Student: The target is DNA replication complex GINS protein PSF3 from Panagrolaimidae, possibly just one domain of it: MVDRTSIEEVDADYYNLDDIMATKSTIACNYSPESPSEVFRLIGQKPPETIPPKGFKTETPVWMASVLTSKTVFHVEAQTPKAFSEAMRDGLKAKPEVANLDSFCLHFYLLGRHVAKIVGGDHGKSIADCLLRVFMKRSGYIFRMSVDPSTKPMKFDSTEKKLFLLAQRSEIRTTEWFHRVDRRSLKRKHSSK

The starting design is a 63-residue minibinder: SSDDDFIDNKDYKMKLYNKWIKEIRKWLKKYLKKQGKSKKSIKEALKIFDEAAKLGAKFVLKL

A model of the two together, with the target as the first chain:
Amino acid sequence: MVDRTSIEEVDADYYNLDDIMATKSTIACNYSPESPSEVFRLIGQKPPETIPPKGFKTETPVWMASVLTSKTVFHVEAQTPKAFSEAMRDGLKAKPEVANLDSFCLHFYLLGRHVAKIVGGDHGKSIADCLLRVFMKRSGYIFRMSVDPSTKPMKFDSTEKKLFLLAQRSEIRTTEWFHRVDRRSLKRKHSSK
Amino acid sequence: SSDDDFIDNKDYKMKLYNKWIKEIRKWLKKYLKKQGKSKKSIKEALKIFDEAAKLGAKFVLKL
Repeated sequence: MVDRTSIEEVDADYYNLDDIMATKSTIACNYSPESPSEVFRLIGQKPPETIPPKGFKTETPVWMASVLTSKTVFHVEAQTPKAFSEAMRDGLKAKPEVANLDSFCLHFYLLGRHVAKIVGGDHGKSIADCLLRVFMKRSGYIFRMSVDPSTKPMKFDSTEKKLFLLAQRSEIRTTEWFHRVDRRSLKRKHSSK
Repeated sequence: SSDDDFIDNKDYKMKLYNKWIKEIRKWLKKYLKKQGKSKKSIKEALKIFDEAAKLGAKFVLKL
């Protein structure tokens, strides 16, 4: 079917090109009183005079949140975005094909995998499992929609649009190839399409 | 190994994805037969489906 060697060779291009766009988003992070003041300079913000005991919450670029939450020395915790909340995940798992991911979250899968790693633990695993299962079910819908060259992608996030367009181009190329084969078959008095 | 390691295992993700792709492939074959396509046309369409499935596998392994 599909082997890992061929996938690994293409992975580098996907990671480099699309991941940068997804990590420009922000995620709410809580900075405890023990956070080094230098972290605020890194995120381009003025440090508060005093961090409350419950912590200081501010929007943090995802690429930075990845680093800050990965080390306990920074004392930073990320808040799960509402797009990946338990309620939202439950809704997506119940009816994955009807969700309008294009308007809801353009980079749902790419951002979601970063969120899952940043949040971590059992909660992060639940997010990752949701992404996998939702993508699997929606991929069937994507392939079914792609058999008609006139169908436009309307509910897909950026990852799904790439899959849809490639699958639809394969159907378009197949149709063009079949036209060429049909001409040869007609010359031999064989008329299969 | 923990459940975390099992869920993050690339082999597990590929096994799950390939099982799902087999079902979609089976559906596509039946759909093309219903449309009256020849055996040769169906074989070529499935070959191209398999190429598109490779892109889907890349996304699955990143999730």

How does it sit?

Tutor: Mostly through its second and third helices. Binder L16, Y17, W20, I24 and W27 follow a target stretch from L132 to V147. The third helix runs past target F178, L166, L163 and F135, while binder D4 in the first forms a salt bridge with target K125. All structures and binding effects here are computed estimates, untested by experiment.

Student: What happens with Y31->R, S41->D and F59->L in the binder?

Tutor: This variant is predicted to be strongly advantageous and becomes the best design so far. In the second helix, R31 keeps tyrosine's contact with target V147 and adds a salt bridge to D148. In the third, D41 gains a hydrogen bond to target W177, and L59 trades target Y14 and F135 for Y15, K162 and L163, retaining T159. The binder also repositions, bringing its I7 and D8 to target A116, K117 and R113. No single mutation can claim the gain.

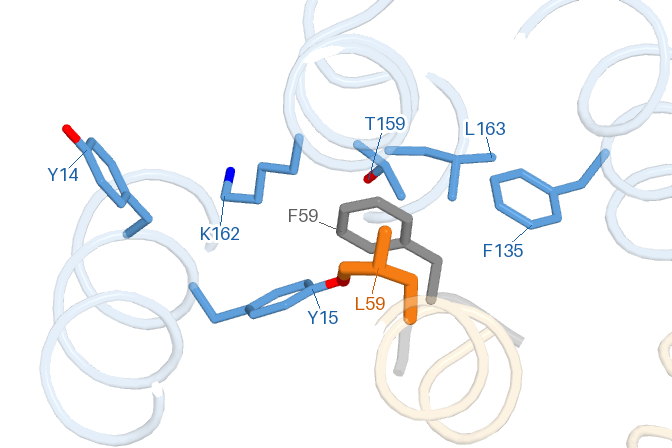
F59->L beside target Y15, F135, T159, K162 and L163, with the old side chain gray, the new one orange and target residues blue. These views use one predicted model apiece and draw its polar contacts as dashes; the text follows the consensus of the predictions, so the two can differ.

Student: From there, what about R31->Y, A45->G and E51->D?

Tutor: They are predicted to be severely damaging. Y31 loses the salt bridge to target D148, and the shorter D51 loses the one to R173. G45 gives up alanine's contact with target F178, and glycine may also loosen the third helix. The binder moves, undoing those new I7 and D8 contacts.

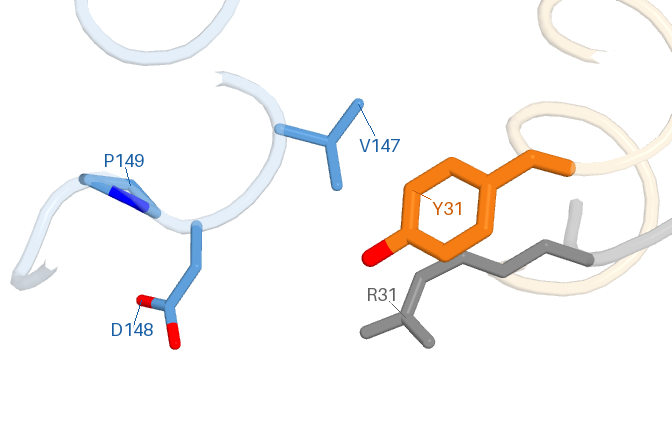
R31->Y beside target V147, D148 and P149.

Student: And F6->A, W27->D and L59->Y?

Tutor: The predicted damage is large. A6 in the first helix no longer reaches target K125. D27 loses the tryptophan's contacts with target R144, V147 and D148, plausibly because a small acid cannot replace a broad ring. Y59 exchanges target Y15 for F135, and the binder settles differently.

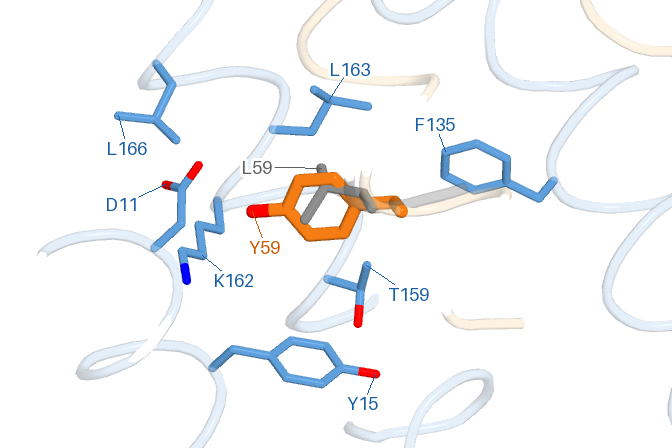
L59->Y with target Y15, F135, T159, K162 and L163.

Student: How do W20->M and L55->K fare?

Tutor: The pair is predicted to be advantageous, so it joins the earlier three mutations in the best design so far. W20 lay against target M136 and K137, whereas M20 meets S139, G140 and F143. A flexible, nonpolar chain may fit better over the glycine and beside that ring. K55 keeps leucine's contact with target L166 but leaves target I7, and binder I24 gains target R144. Either mutation could be responsible.

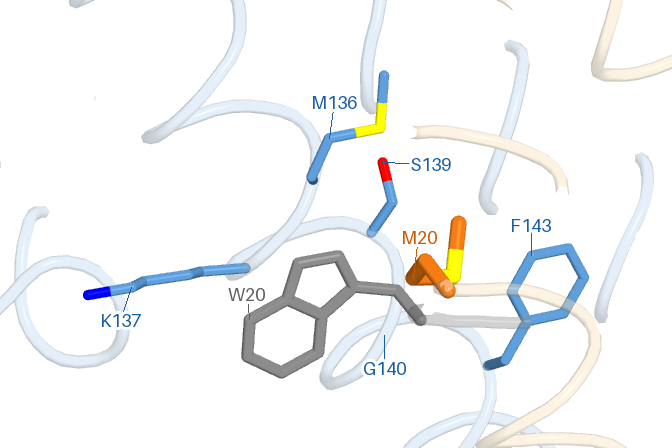
W20->M among target M136, K137, S139, G140 and F143.

Student: What do S2->D, M20->N and L59->F do to that design?

Tutor: They are predicted to be very damaging. D2 loses only a faint contact with target K125. N20 hydrogen-bonds to target S139 and the M136 backbone but abandons G140 and F143, so polar bonds may be a poor substitute for nonpolar contact here. F59 keeps target T159 while losing K162 and L163, and the binder's placement changes.

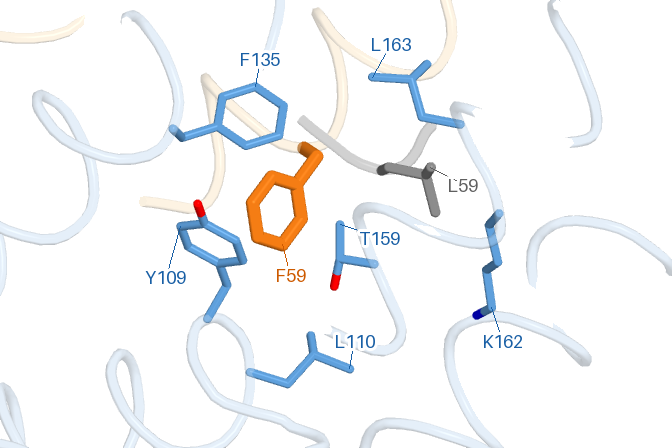
L59->F near target F135, T159, K162 and L163.

Student: What about F6->M, I7->V and L16->M?

Tutor: These are predicted to be tolerated, with no real gain, so they are not kept. M6 lets go of target K125 and D129, and V7 moves from target A116 and K117 to A128. M16 preserves leucine's contacts with target L132 and M136 and adds R133. The first helix's contacts seem adjustable.

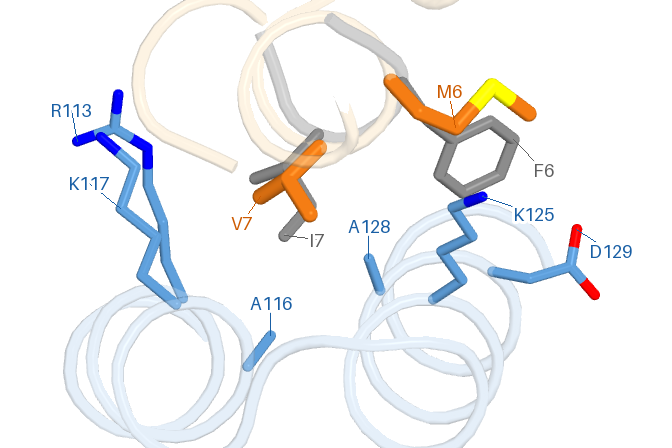
I7->V and F6->M with target A116, K117, K125, A128 and D129.

Student: And D8->S with I48->R?

Tutor: That variant is predicted to be neutral. S8 forfeits salt bridges to target R113 and K117. In the third helix, R48 stays beside target R173, as isoleucine did, and adds T174 and a backbone hydrogen bond with S170. Either the bridges matter little or new contacts offset them.

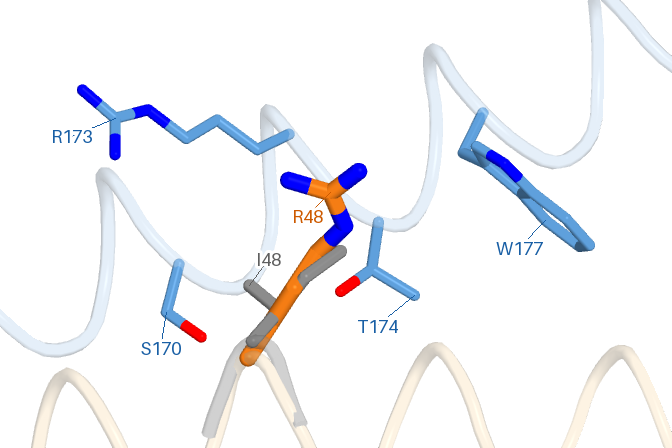
I48->R beside target S170, R173, T174 and W177.

Student: How about K58->R and V60->Y?

Tutor: Together they are predicted to be damaging. R58 rests against target V10, where lysine only grazed D11. Y60 keeps target F135 but loses M136, as do binder L16 and Y17. The larger ring may disturb how the second and third helices share this nonpolar patch.

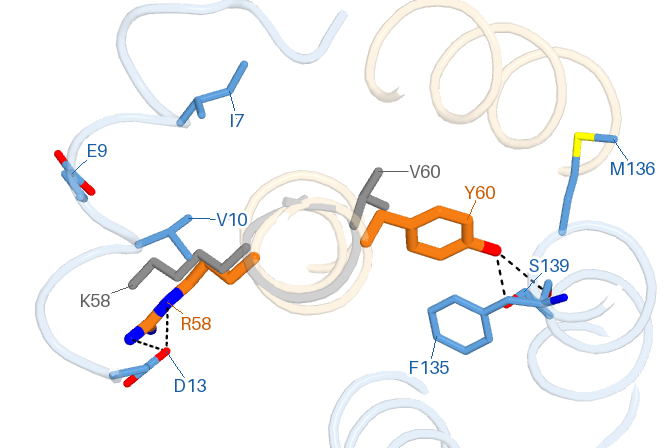
V60->Y and K58->R with target V10, F135, M136 and S139.

Student: What comes of G56->L, A57->L and K62->S?

Tutor: A damaging effect is predicted. Glycine 56 only skimmed target L163 and L166, while leucine presses against F135 and L163. Position 57 stays off the target, and S62 loses target Y15. Binder Y17 and M20 also lose target M136 and G140, respectively, so the added bulk may crowd its neighbours.

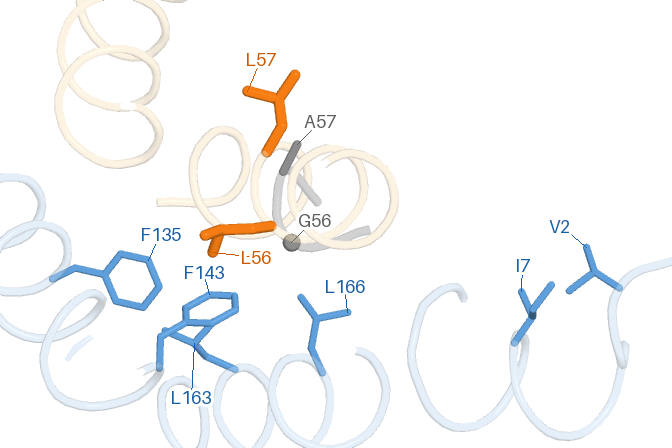
G56->L and A57->L with target F135, F143, L163 and L166.

Student: And K10->R, A53->S and K55->E?

Tutor: All together are predicted to be tolerated, leaving the best design so far in place. Positions 10 and 53 have no lasting hold on the target before or after. E55 lies against target L166 just as lysine did, suggesting that the chain's carbon portion matters more than its charge.

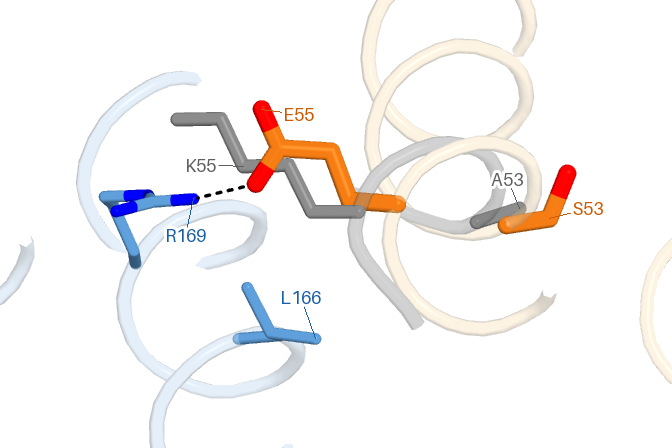
K55->E and A53->S with target L166 and R169.

Student: What about K37->H and E44->R?

Tutor: The prediction is essentially unchanged. Loop residue 37 still touches target F178, and third-helix residue 44 still touches W177. These aromatic rings appear to accept varied neighbours, even after a charge reversal.

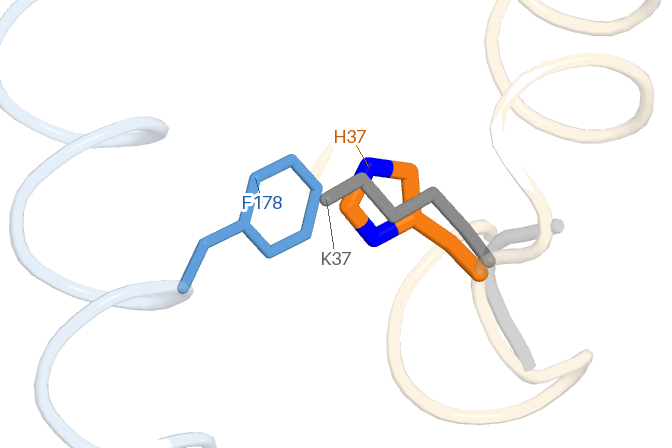
K37->H beside target F178.

Student: How does D3->Y with E51->W turn out?

Tutor: It is predicted to be tolerated, without benefit. Y3 gives up a salt bridge to target K125 and a hydrogen bond to the G121 backbone, instead bonding to the A116 backbone and touching G124. W51 replaces the salt bridge to target R173 with ring contacts along R169 and R173, which may compensate.

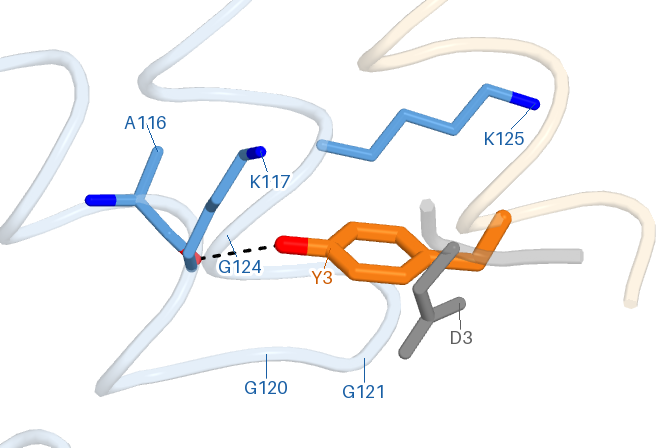
D3->Y with target A116, G121, G124 and K125.

Student: And F6->W, V60->E and L63->Y?

Tutor: These are predicted to be highly damaging. The variant cannot be placed reliably on the target, so its contacts are unknown. Previously, binder F6 met target K125 and D129, V60 met F135 and M136, and terminal L63 met Y109, L132 and F135. A charge and a larger ring might both suit that nonpolar patch poorly.

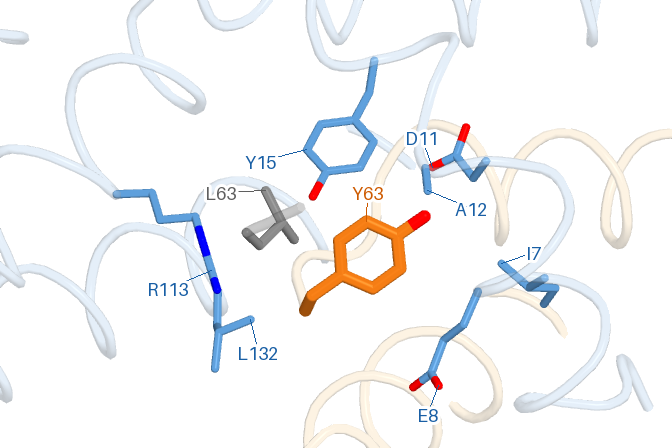
L63->Y, with the variant laid onto the earlier design's pose, near target Y15, R113 and L132.

Student: What happens with R31->L, L32->D and E44->W?

Tutor: The variant is predicted to be heavily damaging. L31 keeps target V147 but loses D148. D32 leaves target F178 for a salt bridge with R169, and W44 moves from target W177 to T174 and F178. The binder is displaced, perhaps because an acid cannot do leucine's job against F178.

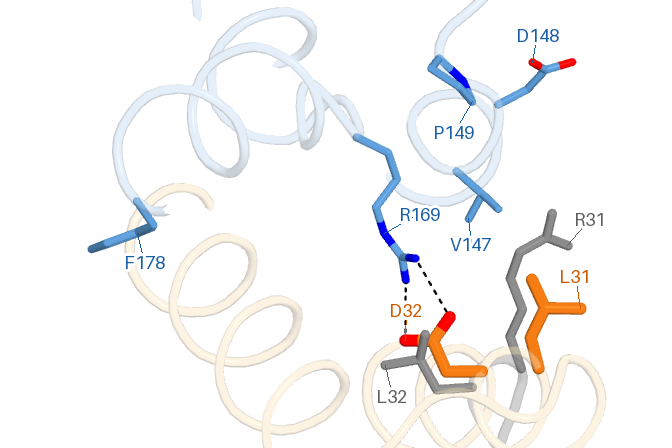
R31->L and L32->D with target V147, D148, R169 and F178.

Student: And D41->V, F49->M and V60->S?

Tutor: Here the mutations are predicted to be sharply damaging. V41 still touches target F178 but cannot hydrogen-bond to W177. M49 loses the ring's contact with target F143, and the small, polar S60 only brushes F135 and M136. Thinner nonpolar coverage is a likely cost, though the effects cannot be separated.

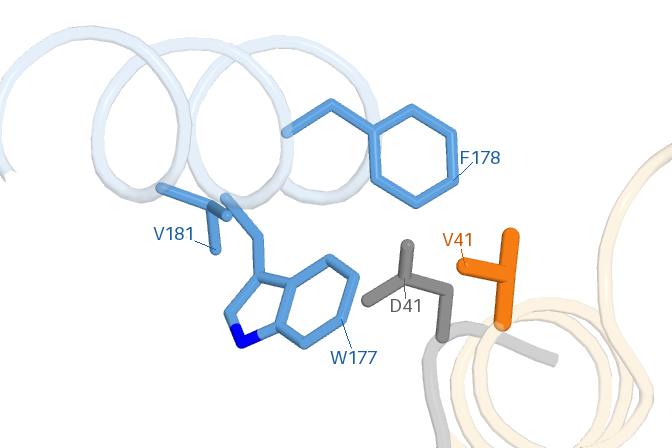
D41->V beside target W177, F178 and V181.

Student: What about S2->G, R31->V and D41->E?

Tutor: They are predicted to be tolerated, with no advantage. G2 loses a marginal contact with target K125. V31 only grazes target V147 and has no salt bridge to D148. E41 touches target W177 and F178 without the hydrogen bond, and approaches the like-charged D182. The contacts don't explain why this costs so little, but they suggest that neither lost bond alone accounts for the earlier setbacks.

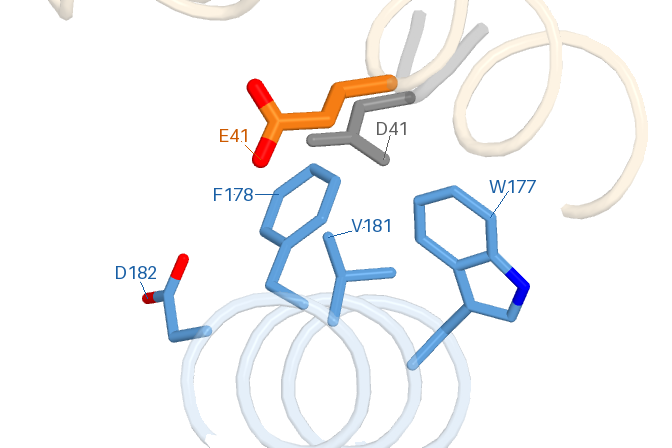
D41->E with target W177, F178, V181 and D182.

Student: Which design comes out best overall?

Tutor: The one carrying W20->M, Y31->R, S41->D, L55->K and F59->L. It is predicted to bind far better than the start, with a confidently modelled interface: SSDDDFIDNKDYKMKLYNKMIKEIRKWLKKRLKKQGKSKKDIKEALKIFDEAAKKGAKLVLKL

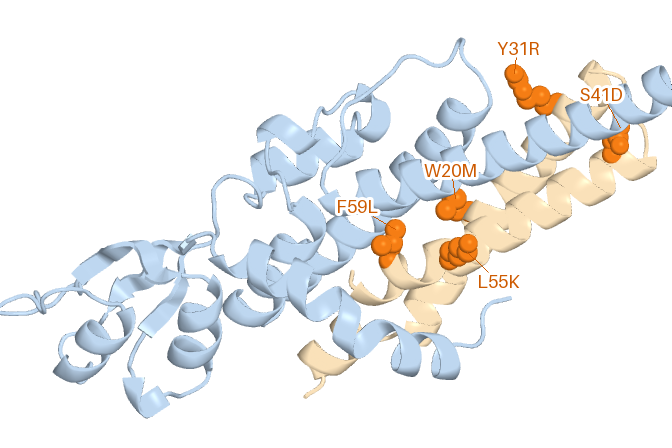
The whole final complex, with the target pale blue, the binder pale orange and side chains that differ from the start as orange spheres.

Student: So what does this target want from a binder?

Tutor: The predictions favor nonpolar coverage of target L132, F135, M136, G140, F143 and V147. On the binder, that means an aliphatic chain at 16, methionine at 20, isoleucine at 24, aromatic rings at 27 and 49, and compact V60 and L63. They also favor L59 against target T159, K162 and L163, and L32 against F178.

Charged contacts look more negotiable. R31 and D41 complement target D148 and W177, but neither seems indispensable. Positions 3, 8 and 51 can give up their salt bridges, and 44 and 55 accept either charge.

The predictions argue against small polar or acidic residues at 20, 27, 32 and 60, rings at 59 and 60, and extra bulk at 56. Each of those comes with other mutations, so these cautions remain inferences.